Q: The target is a bacterial type II toxin-antitoxin mRNA interferase toxin of the RelE/StbE family: MREVIITSSFKKDYKRLKRSARYNMDELQKVVEQLSISILPLAQKYRDHSLTGNLNYCRECHIRPDWLFIYRLDENDLVLVRTGSHSDLSNLQNG

The starting antibody Fv, numbered sequentially along each chain, is: VH: EVKLVESGGGLVKPGGSLKLSCAASGFTVSEYGMSWIRQTPEKRLEWVATITPDGIFTYYPDSVKGRFTISKDNARNTLYLQMSSLRSGDTALYYCTRAHRKKNAEDVWGQGTTVTVSS VL: DVLMTQTPLSLPVSLGDQASISCRSSQSFNDGFSNNLLEWYLQKPGQSPKLLIYKVSNRYSGVPDRFSGSGSGTDFTLKISRVEAEDLGVYYCFQRQLLPLTFGSGTKLEIK

The predicted pose of the binder on its target:
Amino acid sequence: MREVIITSSFKKDYKRLKRSARYNMDELQKVVEQLSISILPLAQKYRDHSLTGNLNYCRECHIRPDWLFIYRLDENDLVLVRTGSHSDLSNLQNG
Amino acid sequence: EVKLVESGGGLVKPGGSLKLSCAASGFTVSEYGMSWIRQTPEKRLEWVATITPDGIFTYYPDSVKGRFTISKDNARNTLYLQMSSLRSGDTALYYCTRAHRKKNAEDVWGQGTTVTVSS
Amino acid sequence: DVLMTQTPLSLPVSLGDQASISCRSSQSFNDGFSNNLLEWYLQKPGQSPKLLIYKVSNRYSGVPDRFSGSGSGTDFTLKISRVEAEDLGVYYCFQRQLLPLTFGSGTKLEIK
């Protein structure tokens, strides 16, 4: 099981989504569990893919169609970078 | 001095509940991954639960999932294990452990607290 | 579940002997990275387990260099080059690669 490293930005995102009551946080927990122990691709419904530019070395998947999860995966660590809607995360593409 | 002290063990009937506590000193519980590991009367070691440093994610084996809950209280610098629907197979010495930040290994262990589930 | 099988279950030795303890996993730890998350712990009588080795072969702080770990995939070994009285107790391997996290059954190192 990889070490799960939670960034300050992800922690803020997580608290915001949890407060909103629109998100079932168990769905995110399930994906984090799978990424902690598996090298197999996430299920196709998550539309997992690599990012480029400022988020090089990161991957993005869709917990739900408008619920993004950005992470970095290496041999030792699973780094949780950001999560939220397309609107919540839109500034990452401009920055 | 880094130290972990478990408490709250005791004798309980099958189907009962019990809450274990682990008081930490010499470090801040919110900065470390922490776990519960139990030792059965047969001296087998069994992993029971893990919680991430800031308490957001928890992990359990299927044998306890849905019955046990690991949590932290940062204000009291304390780790907890809430146990419910206890069975005779849960009889063990329960250790609280801290994971090393970079090595991930359990580098600090308490002395344990005994849980006995008597039918 | 990953079953960790330790052999032998009991290892009688004389002081100064070399000792070798095997740990075998029911599943390969190959995850596409060369990182095997396997640890060794020693539990002396009446004490809590103590970390000896992490990531197969790395000695934890304060562990004597007579302890060495090796292996990969499914087969792992702990060696003690010259057994001392303080080395007596039960040795456990532990894998944290796959959920659930699992311990070996233990190997008791004791005097002949």
């Amino acid at each position: 099981m990889r070490e799960v490293i939670i960034t300050s930005s992800f922690k803020k995102d997580y608290k915001r989504l949890k407060r909103s009551a629109r998100y079932n946080m168990d769905e995110l927990q399930k994906v984090v569990e799978q990424l902690s122990i598996s090298i197999l691709p996430l299920a196709q419904k998550y539309r997992d893919h690599s990012l480029t530019g400022n988020l090089n070395y990161c991957r993005e998947c869709h917990i739900r169609p408008d619920w993004l999860f950005i992470y970095r995966l290496d041999e030792n660590d699973l780094v949780l970078v950001r999560t939220g809607s397309h609107s919540d995360l839109s500034n990452l593409q401009n920055g | 001095e880094v130290k972990l002290v478990e408490s709250g063990g005791g004798l309980v009937k099958p189907g009962g509940s019990l809450k274990l506590s682990c008081a930490a000193s010499g470090f801040t519980v919110s900065e470390y991954g922490m776990s519960w590991i139990r030792q059965t009367p047969e001296k087998r070691l069994e992993w029971v639960a893990t919680i991430t440093p800031d308490g957001i994610f928890t992990y359990y084996p299927d044998s306890v999932k849905g019955r046990f809950t690991i949590s932290k209280d940062n204000a009291r610098n304390t780790l907890y294990l809430q146990m419910s629907s206890l069975r005779s197979g849960d009889t063990a010495l329960y250790y609280c452990t801290r994971a090393h930040r970079k090595k991930n290994a359990e580098d600090v262990w308490g002395q344990g607290t005994t849980v006995t589930v008597s039918s | 579940d990953v079953l960790m099988t330790q052999t032998p279950l009991s290892l009688p030795v004389s002081l100064g002997d070399q000792a070798s303890i095997s740990c075998r996993s029911s599943q390969s730890f190959n995850d596409g990275f060369s990182n095997n998350l396997l640890e060794w712990y020693l539990q002396k009588p009446g004490q809590s387990p103590k970390l000896l080795i992490y990531k197969v072969s790395n000695r934890y702080s304060g562990v004597p260099d007579r302890f060495s770990g090796s292996g990969s995939g499914t087969d792992f070994t702990l060696k003690i080059s010259r057994v001392e009285a303080e080395d007596l107790g039960v040795y456990y391997c532990f894998q944290r690669q796959l959920l659930p996290l699992t311990f070996g059954s233990g190997t008791k190192l004791e005097i002949k």

A: All structures and binding outcomes here are computed predictions, not assay measurements.

Q: Do light-chain K to E at position 55 and L to I at 99 hurt binding?

A: No, predicted binding is essentially unchanged, so the start remains the incumbent. In CDR-L2, position 55 loses its hydrogen bond to target N76. In CDR-L3, I99 keeps leucine's contact with target I37 and adds M1 and E33. Loss and gain may cancel.

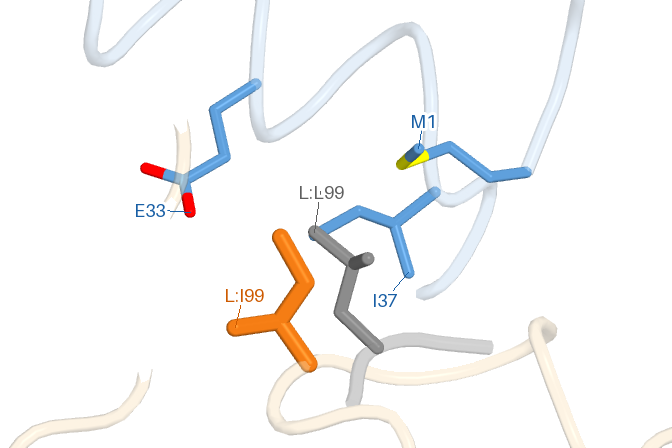
Light-chain L to I at 99 by target M1, E33 and I37, with the old side chain gray, the new orange and the target blue. Only one of the repeated predictions is pictured each time, with dashes for its possible hydrogen bonds; the description keeps to bonds found in a majority of the models.

Q: Would binding be better or worse after heavy-chain P to I at 53 and A to N at 99, plus light-chain Q to T at 97?

A: Better, as modelled, making this the incumbent. Heavy-chain I53 in CDR-H2 rests against target E3, which proline did not, while N99 only grazes it. Light-chain 97 goes from brushing target M1 to a backbone hydrogen bond with it, and D31's backbone bonds to R2. These gains may outweigh lost contacts from heavy-chain N104 to E3 and light-chain N35 to E75.

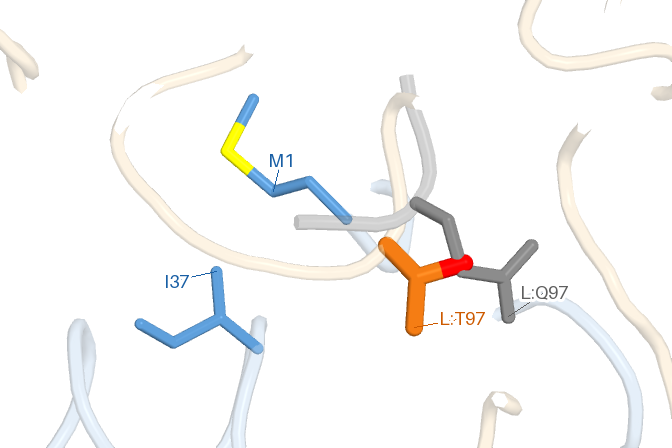
Light-chain Q to T at 97 by target M1 and I37.

Q: Do heavy-chain F to Y at 57 and light-chain D to Y at 31 improve or worsen binding?

A: They greatly worsen predicted binding, leaving no reliable pose. Heavy-chain F57 in CDR-H2 sits among target V4, F10, L28, V32 and L80, greasy surroundings that may reject a hydroxyl. The other substitution, at a residue bonded to target R2, could also be responsible.

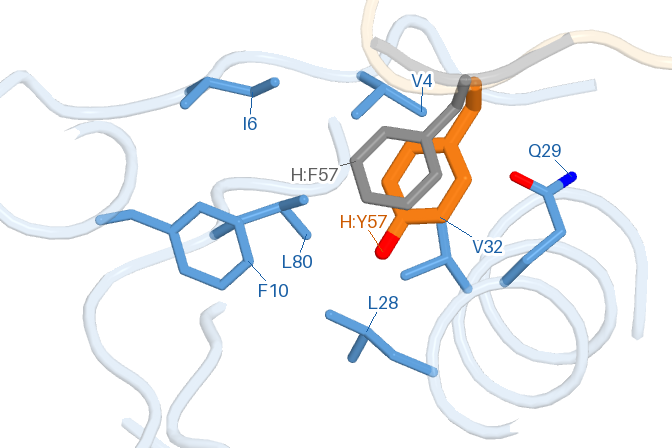
Heavy-chain F to Y at 57, overlaid on the earlier pose, by target F10, L28, V32 and L80.

Q: Say whether heavy-chain T to L at 50 and K to T at 102, with light-chain N to E at 30, hurt or help.

A: They are predicted to hurt. Heavy-chain 50 still meets target M1, 102 loses faint contact with N76 and D77, and light-chain 30 still skims I39. The loss of light-chain D31's bond to R2 may contribute, but the contacts explain little.

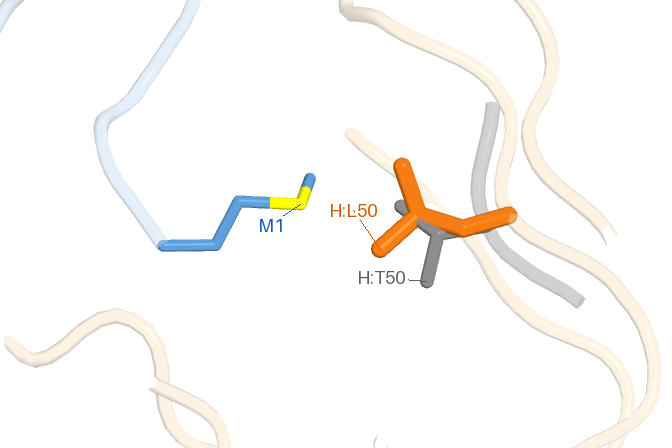
Heavy-chain T to L at 50 by target M1.

Q: Do light-chain N to Q at 30 and G to Q at 32 weaken or strengthen the association?

A: They strengthen it in the prediction, and both carry forward. In CDR-L1, Q30 remains marginal, but Q32 lies against target S38 and makes a backbone hydrogen bond with it, whereas glycine only brushed R2. Light-chain N35 regains E75, although D31 loses its bond to R2. The new hold on the S38 loop plausibly helps.

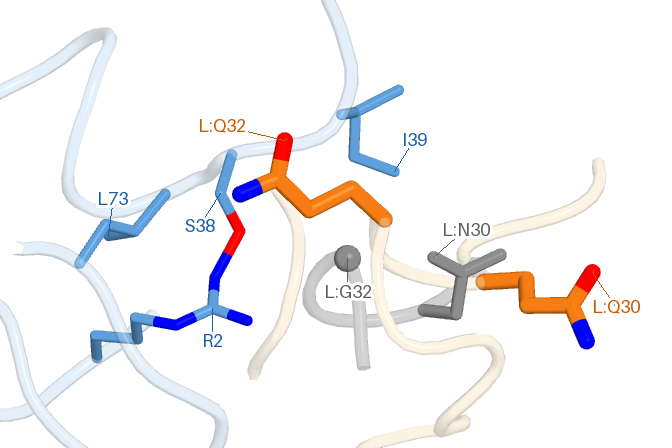
Light-chain N to Q at 30 and G to Q at 32 by target R2, S38 and I39.

Q: Does a mutant with heavy-chain T to A at 50, F to L at 57, Y to L at 59 and K to W at 102 gain or lose affinity against the incumbent?

A: It loses much of its predicted affinity, and its placement is uncertain. Heavy-chain T50 and Y59 met target M1, and Y59 also contacted E33 and hydrogen-bonded to S36. Leucine cannot make that bond, and removing both aromatic rings probably leaves gaps, though no substitution is isolated.

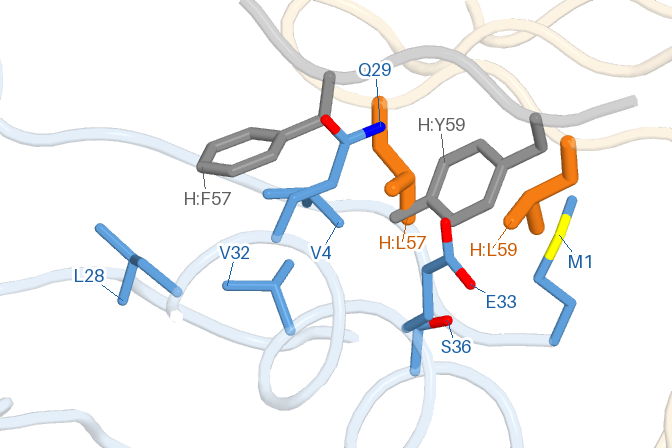
Heavy-chain F to L at 57 and Y to L at 59 by target M1, V32, E33 and S36.

Q: Do heavy-chain N to W at 99 and light-chain F to H at 33 hurt binding?

A: Yes, they hurt modelled binding. In CDR-H3, W99 gains contact with target M1, R2 and E3. But light-chain F33 lay across R2, L73, D74 and E75, whereas the smaller, more polar histidine only skims the last two. Light-chain N35 also loses E75. Gains near the target's N-terminus apparently do not compensate.

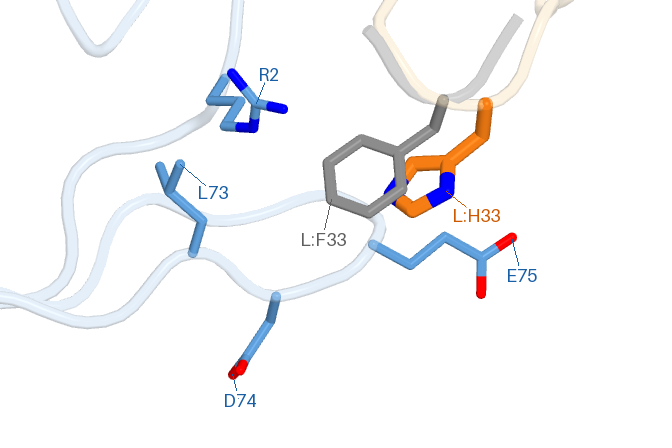
Light-chain F to H at 33 by target R2, L73, D74 and E75.

Q: Is binding better or worse with heavy-chain G to D at 33, T to D at 52 and F to W at 57, plus light-chain F to Q at 29?

A: Far worse, by prediction, with no dependable pose. Heavy-chain 33 in CDR-H1 borders target E3, and T52 rests on V4. The aspartates could bring charge repulsion and buried charge, while tryptophan may overfill F57's site. Light-chain F29 was peripheral.

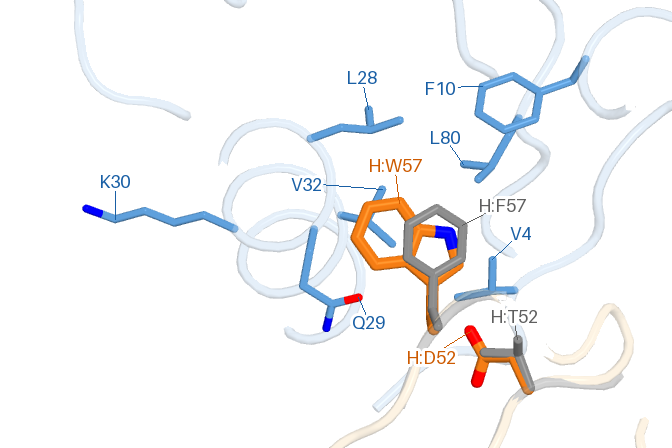
Heavy-chain T to D at 52 and F to W at 57, overlaid on the earlier pose, by target V4, F10 and V32.

Q: Do heavy-chain G to K at 33 and light-chain Q to Y at 32 improve or worsen binding?

A: They sharply worsen computed binding, and no trustworthy pose emerges. Lysine might complement target E3 but may not fit where glycine sat. Tyrosine could equally disturb light-chain 32's hold on S38.

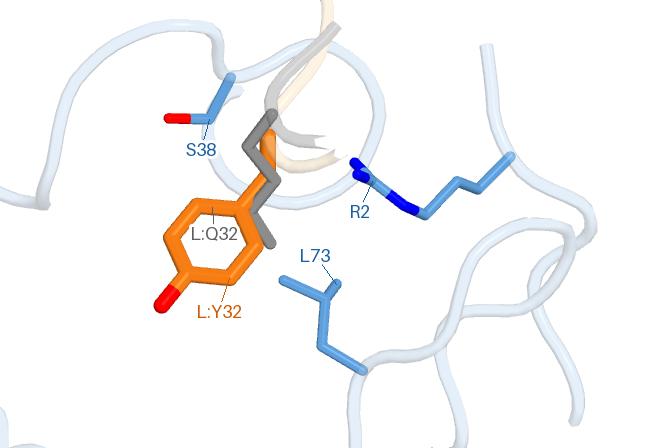
Light-chain Q to Y at 32 by target R2, S38 and L73.

Q: Say whether heavy-chain G to Y at 33, F to W at 57 and Y to F at 59 hurt or help.

A: They hurt predicted binding badly, leaving the pose unresolved. Bulkier side chains may crowd target E3 and the hydrophobic patch, and phenylalanine at 59 lacks the hydroxyl that bonded to S36.

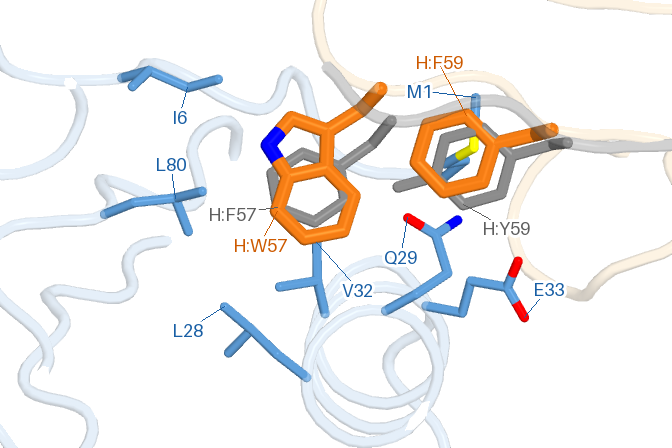
Heavy-chain F to W at 57 and Y to F at 59 by target M1, L28, V32 and E33.

Q: Do heavy-chain D to S at 54 and light-chain N to T at 35 weaken or strengthen the association?

A: They strengthen the modelled association, giving a new incumbent. Heavy-chain 54 still touches target I6, and F57 picks up V4. Light-chain 35 gives up its hydrogen bond to E75. Removing a charge beside hydrophobic I6 may be the benefit.

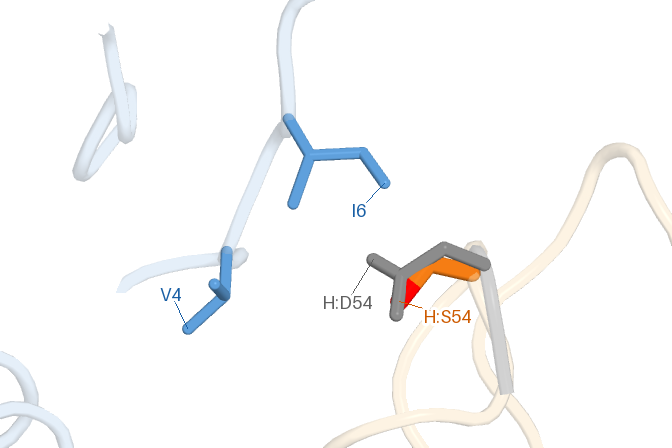
Heavy-chain D to S at 54 by target V4 and I6.

Q: Does heavy-chain N to H at 104 with light-chain Q to E at 32 gain or lose affinity?

A: It loses predicted affinity. Both predecessors touched the target only lightly. Heavy-chain H104 now contacts target R2 and E3 and bonds to N76's backbone, while light-chain E32 forms a salt bridge with R2. However, heavy-chain R101 loses E3 and light-chain L98 loses I39, so the new bonds may cost packing elsewhere.

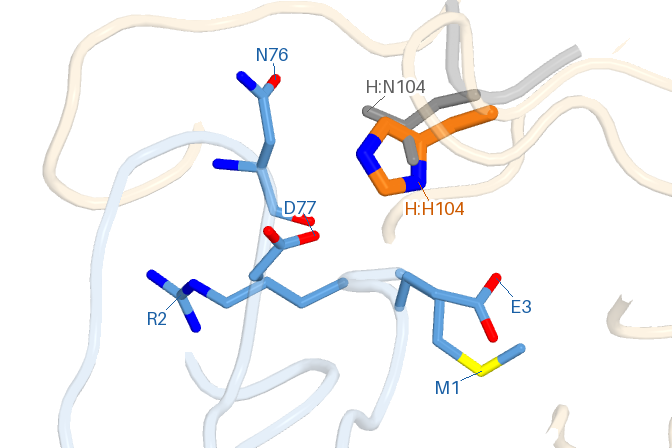
Heavy-chain N to H at 104 by target R2, E3 and N76.

Q: Do heavy-chain I to L at 53 and F to S at 57, with light-chain T to P at 35 and L to V at 101, hurt binding?

A: Yes, severely in the prediction, with no credible pose. Serine probably leaves F57's hydrophobic site empty. The other substitutions could also disturb heavy-chain 53's contact with target E3, light-chain 101's with M1, or the shape of CDR-L1.

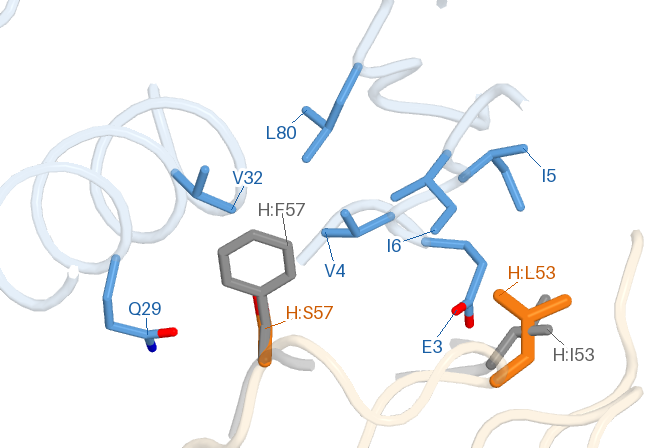
Heavy-chain I to L at 53 and F to S at 57, overlaid on the earlier pose, by target E3, V4, V32 and L80.

Q: Is binding better or worse after heavy-chain K to G at 102 and N to T at 104?

A: Neither, it is expected to be similar, and the incumbent stays. Both CDR-H3 positions lose fleeting contact with target N76, and 104 still grazes E3, suggesting little was at stake.

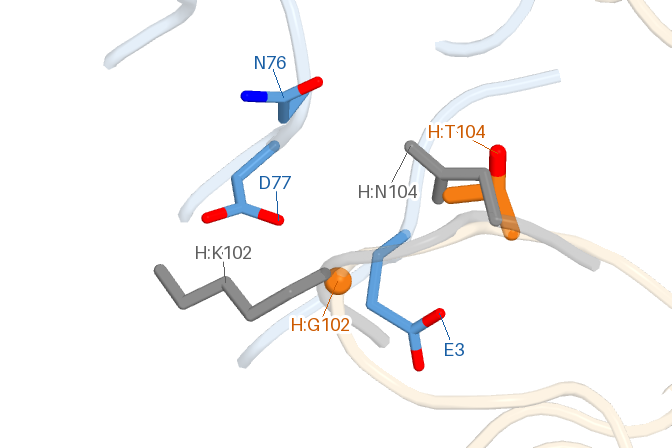
Heavy-chain K to G at 102 and N to T at 104 by target E3, N76 and D77.

Q: Do heavy-chain G to S at 33 and I to L at 56, with light-chain F to L at 29 and N to I at 36, improve or worsen binding?

A: They improve predicted binding and are kept. Heavy-chain S33 hydrogen-bonds to target E3, which glycine merely approached, and L56 retains Y14. Neither light-chain position makes steady contact, before or after. Heavy-chain N104 and light-chain Q32 gain bonds to the backbones of M1 and S38, respectively, while heavy-chain F57 loses V4. Serine plausibly suits a tight spot, but shares the credit.

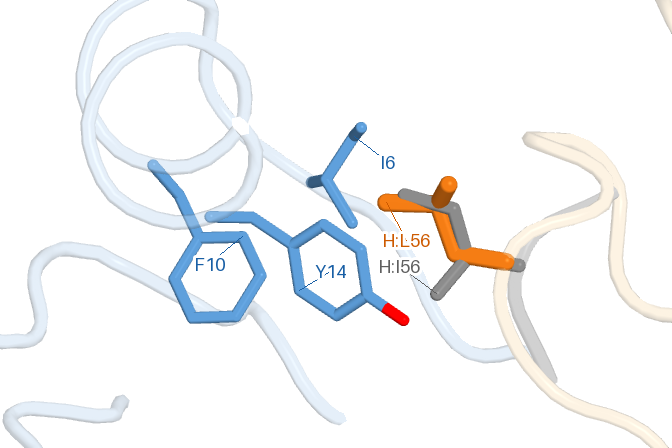
Heavy-chain I to L at 56 by target I6, F10 and Y14.

Q: Which design is best overall?

A: That last mutant, predicted to bind far better than the start, with a confidently modelled interface: VH: EVKLVESGGGLVKPGGSLKLSCAASGFTVSEYSMSWIRQTPEKRLEWVATITISGLFTYYPDSVKGRFTISKDNARNTLYLQMSSLRSGDTALYYCTRNHRKKNAEDVWGQGTTVTVSS VL: DVLMTQTPLSLPVSLGDQASISCRSSQSLQDQFSTILLEWYLQKPGQSPKLLIYKVSNRYSGVPDRFSGSGSGTDFTLKISRVEAEDLGVYYCFQRTLLPLTFGSGTKLEIK

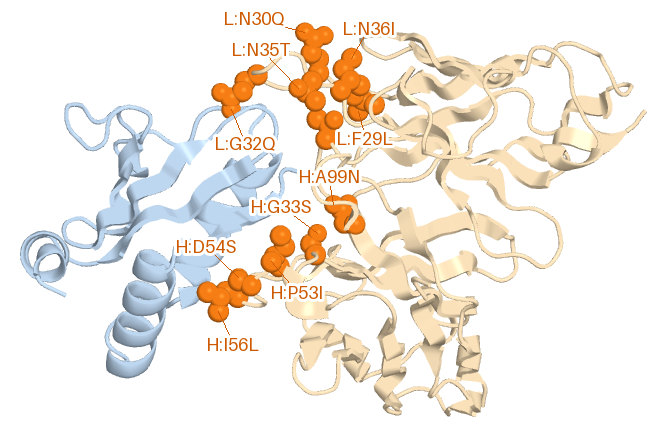
The final complex, target pale blue and binder pale orange, with side chains changed from the start as orange spheres.

Q: What does this target want from a binder?

A: The predictions favor heavy-chain F57 against target F10, L28, V32 and L80, with Y59 offering a ring to M1 and E33 and a hydroxyl to S36. Nearby, they favor a small hydrogen-bond donor at heavy-chain 33 and isoleucine at 53 for E3, and uncharged side chains at 52, 54 and 56 for V4, I6 and Y14.

On the light chain, they favor D31 pairing with target R2, Q32 bonding to S38, F33 covering the L73 to E75 stretch, and aliphatic residues at 37, 98 and 99 around M1, I39 and I37.

They discourage replacing heavy-chain F57 or Y59, or putting bulk or charge at heavy-chain 33, although those substitutions always came with others. They also caution against adding contacts at the expense of existing packing.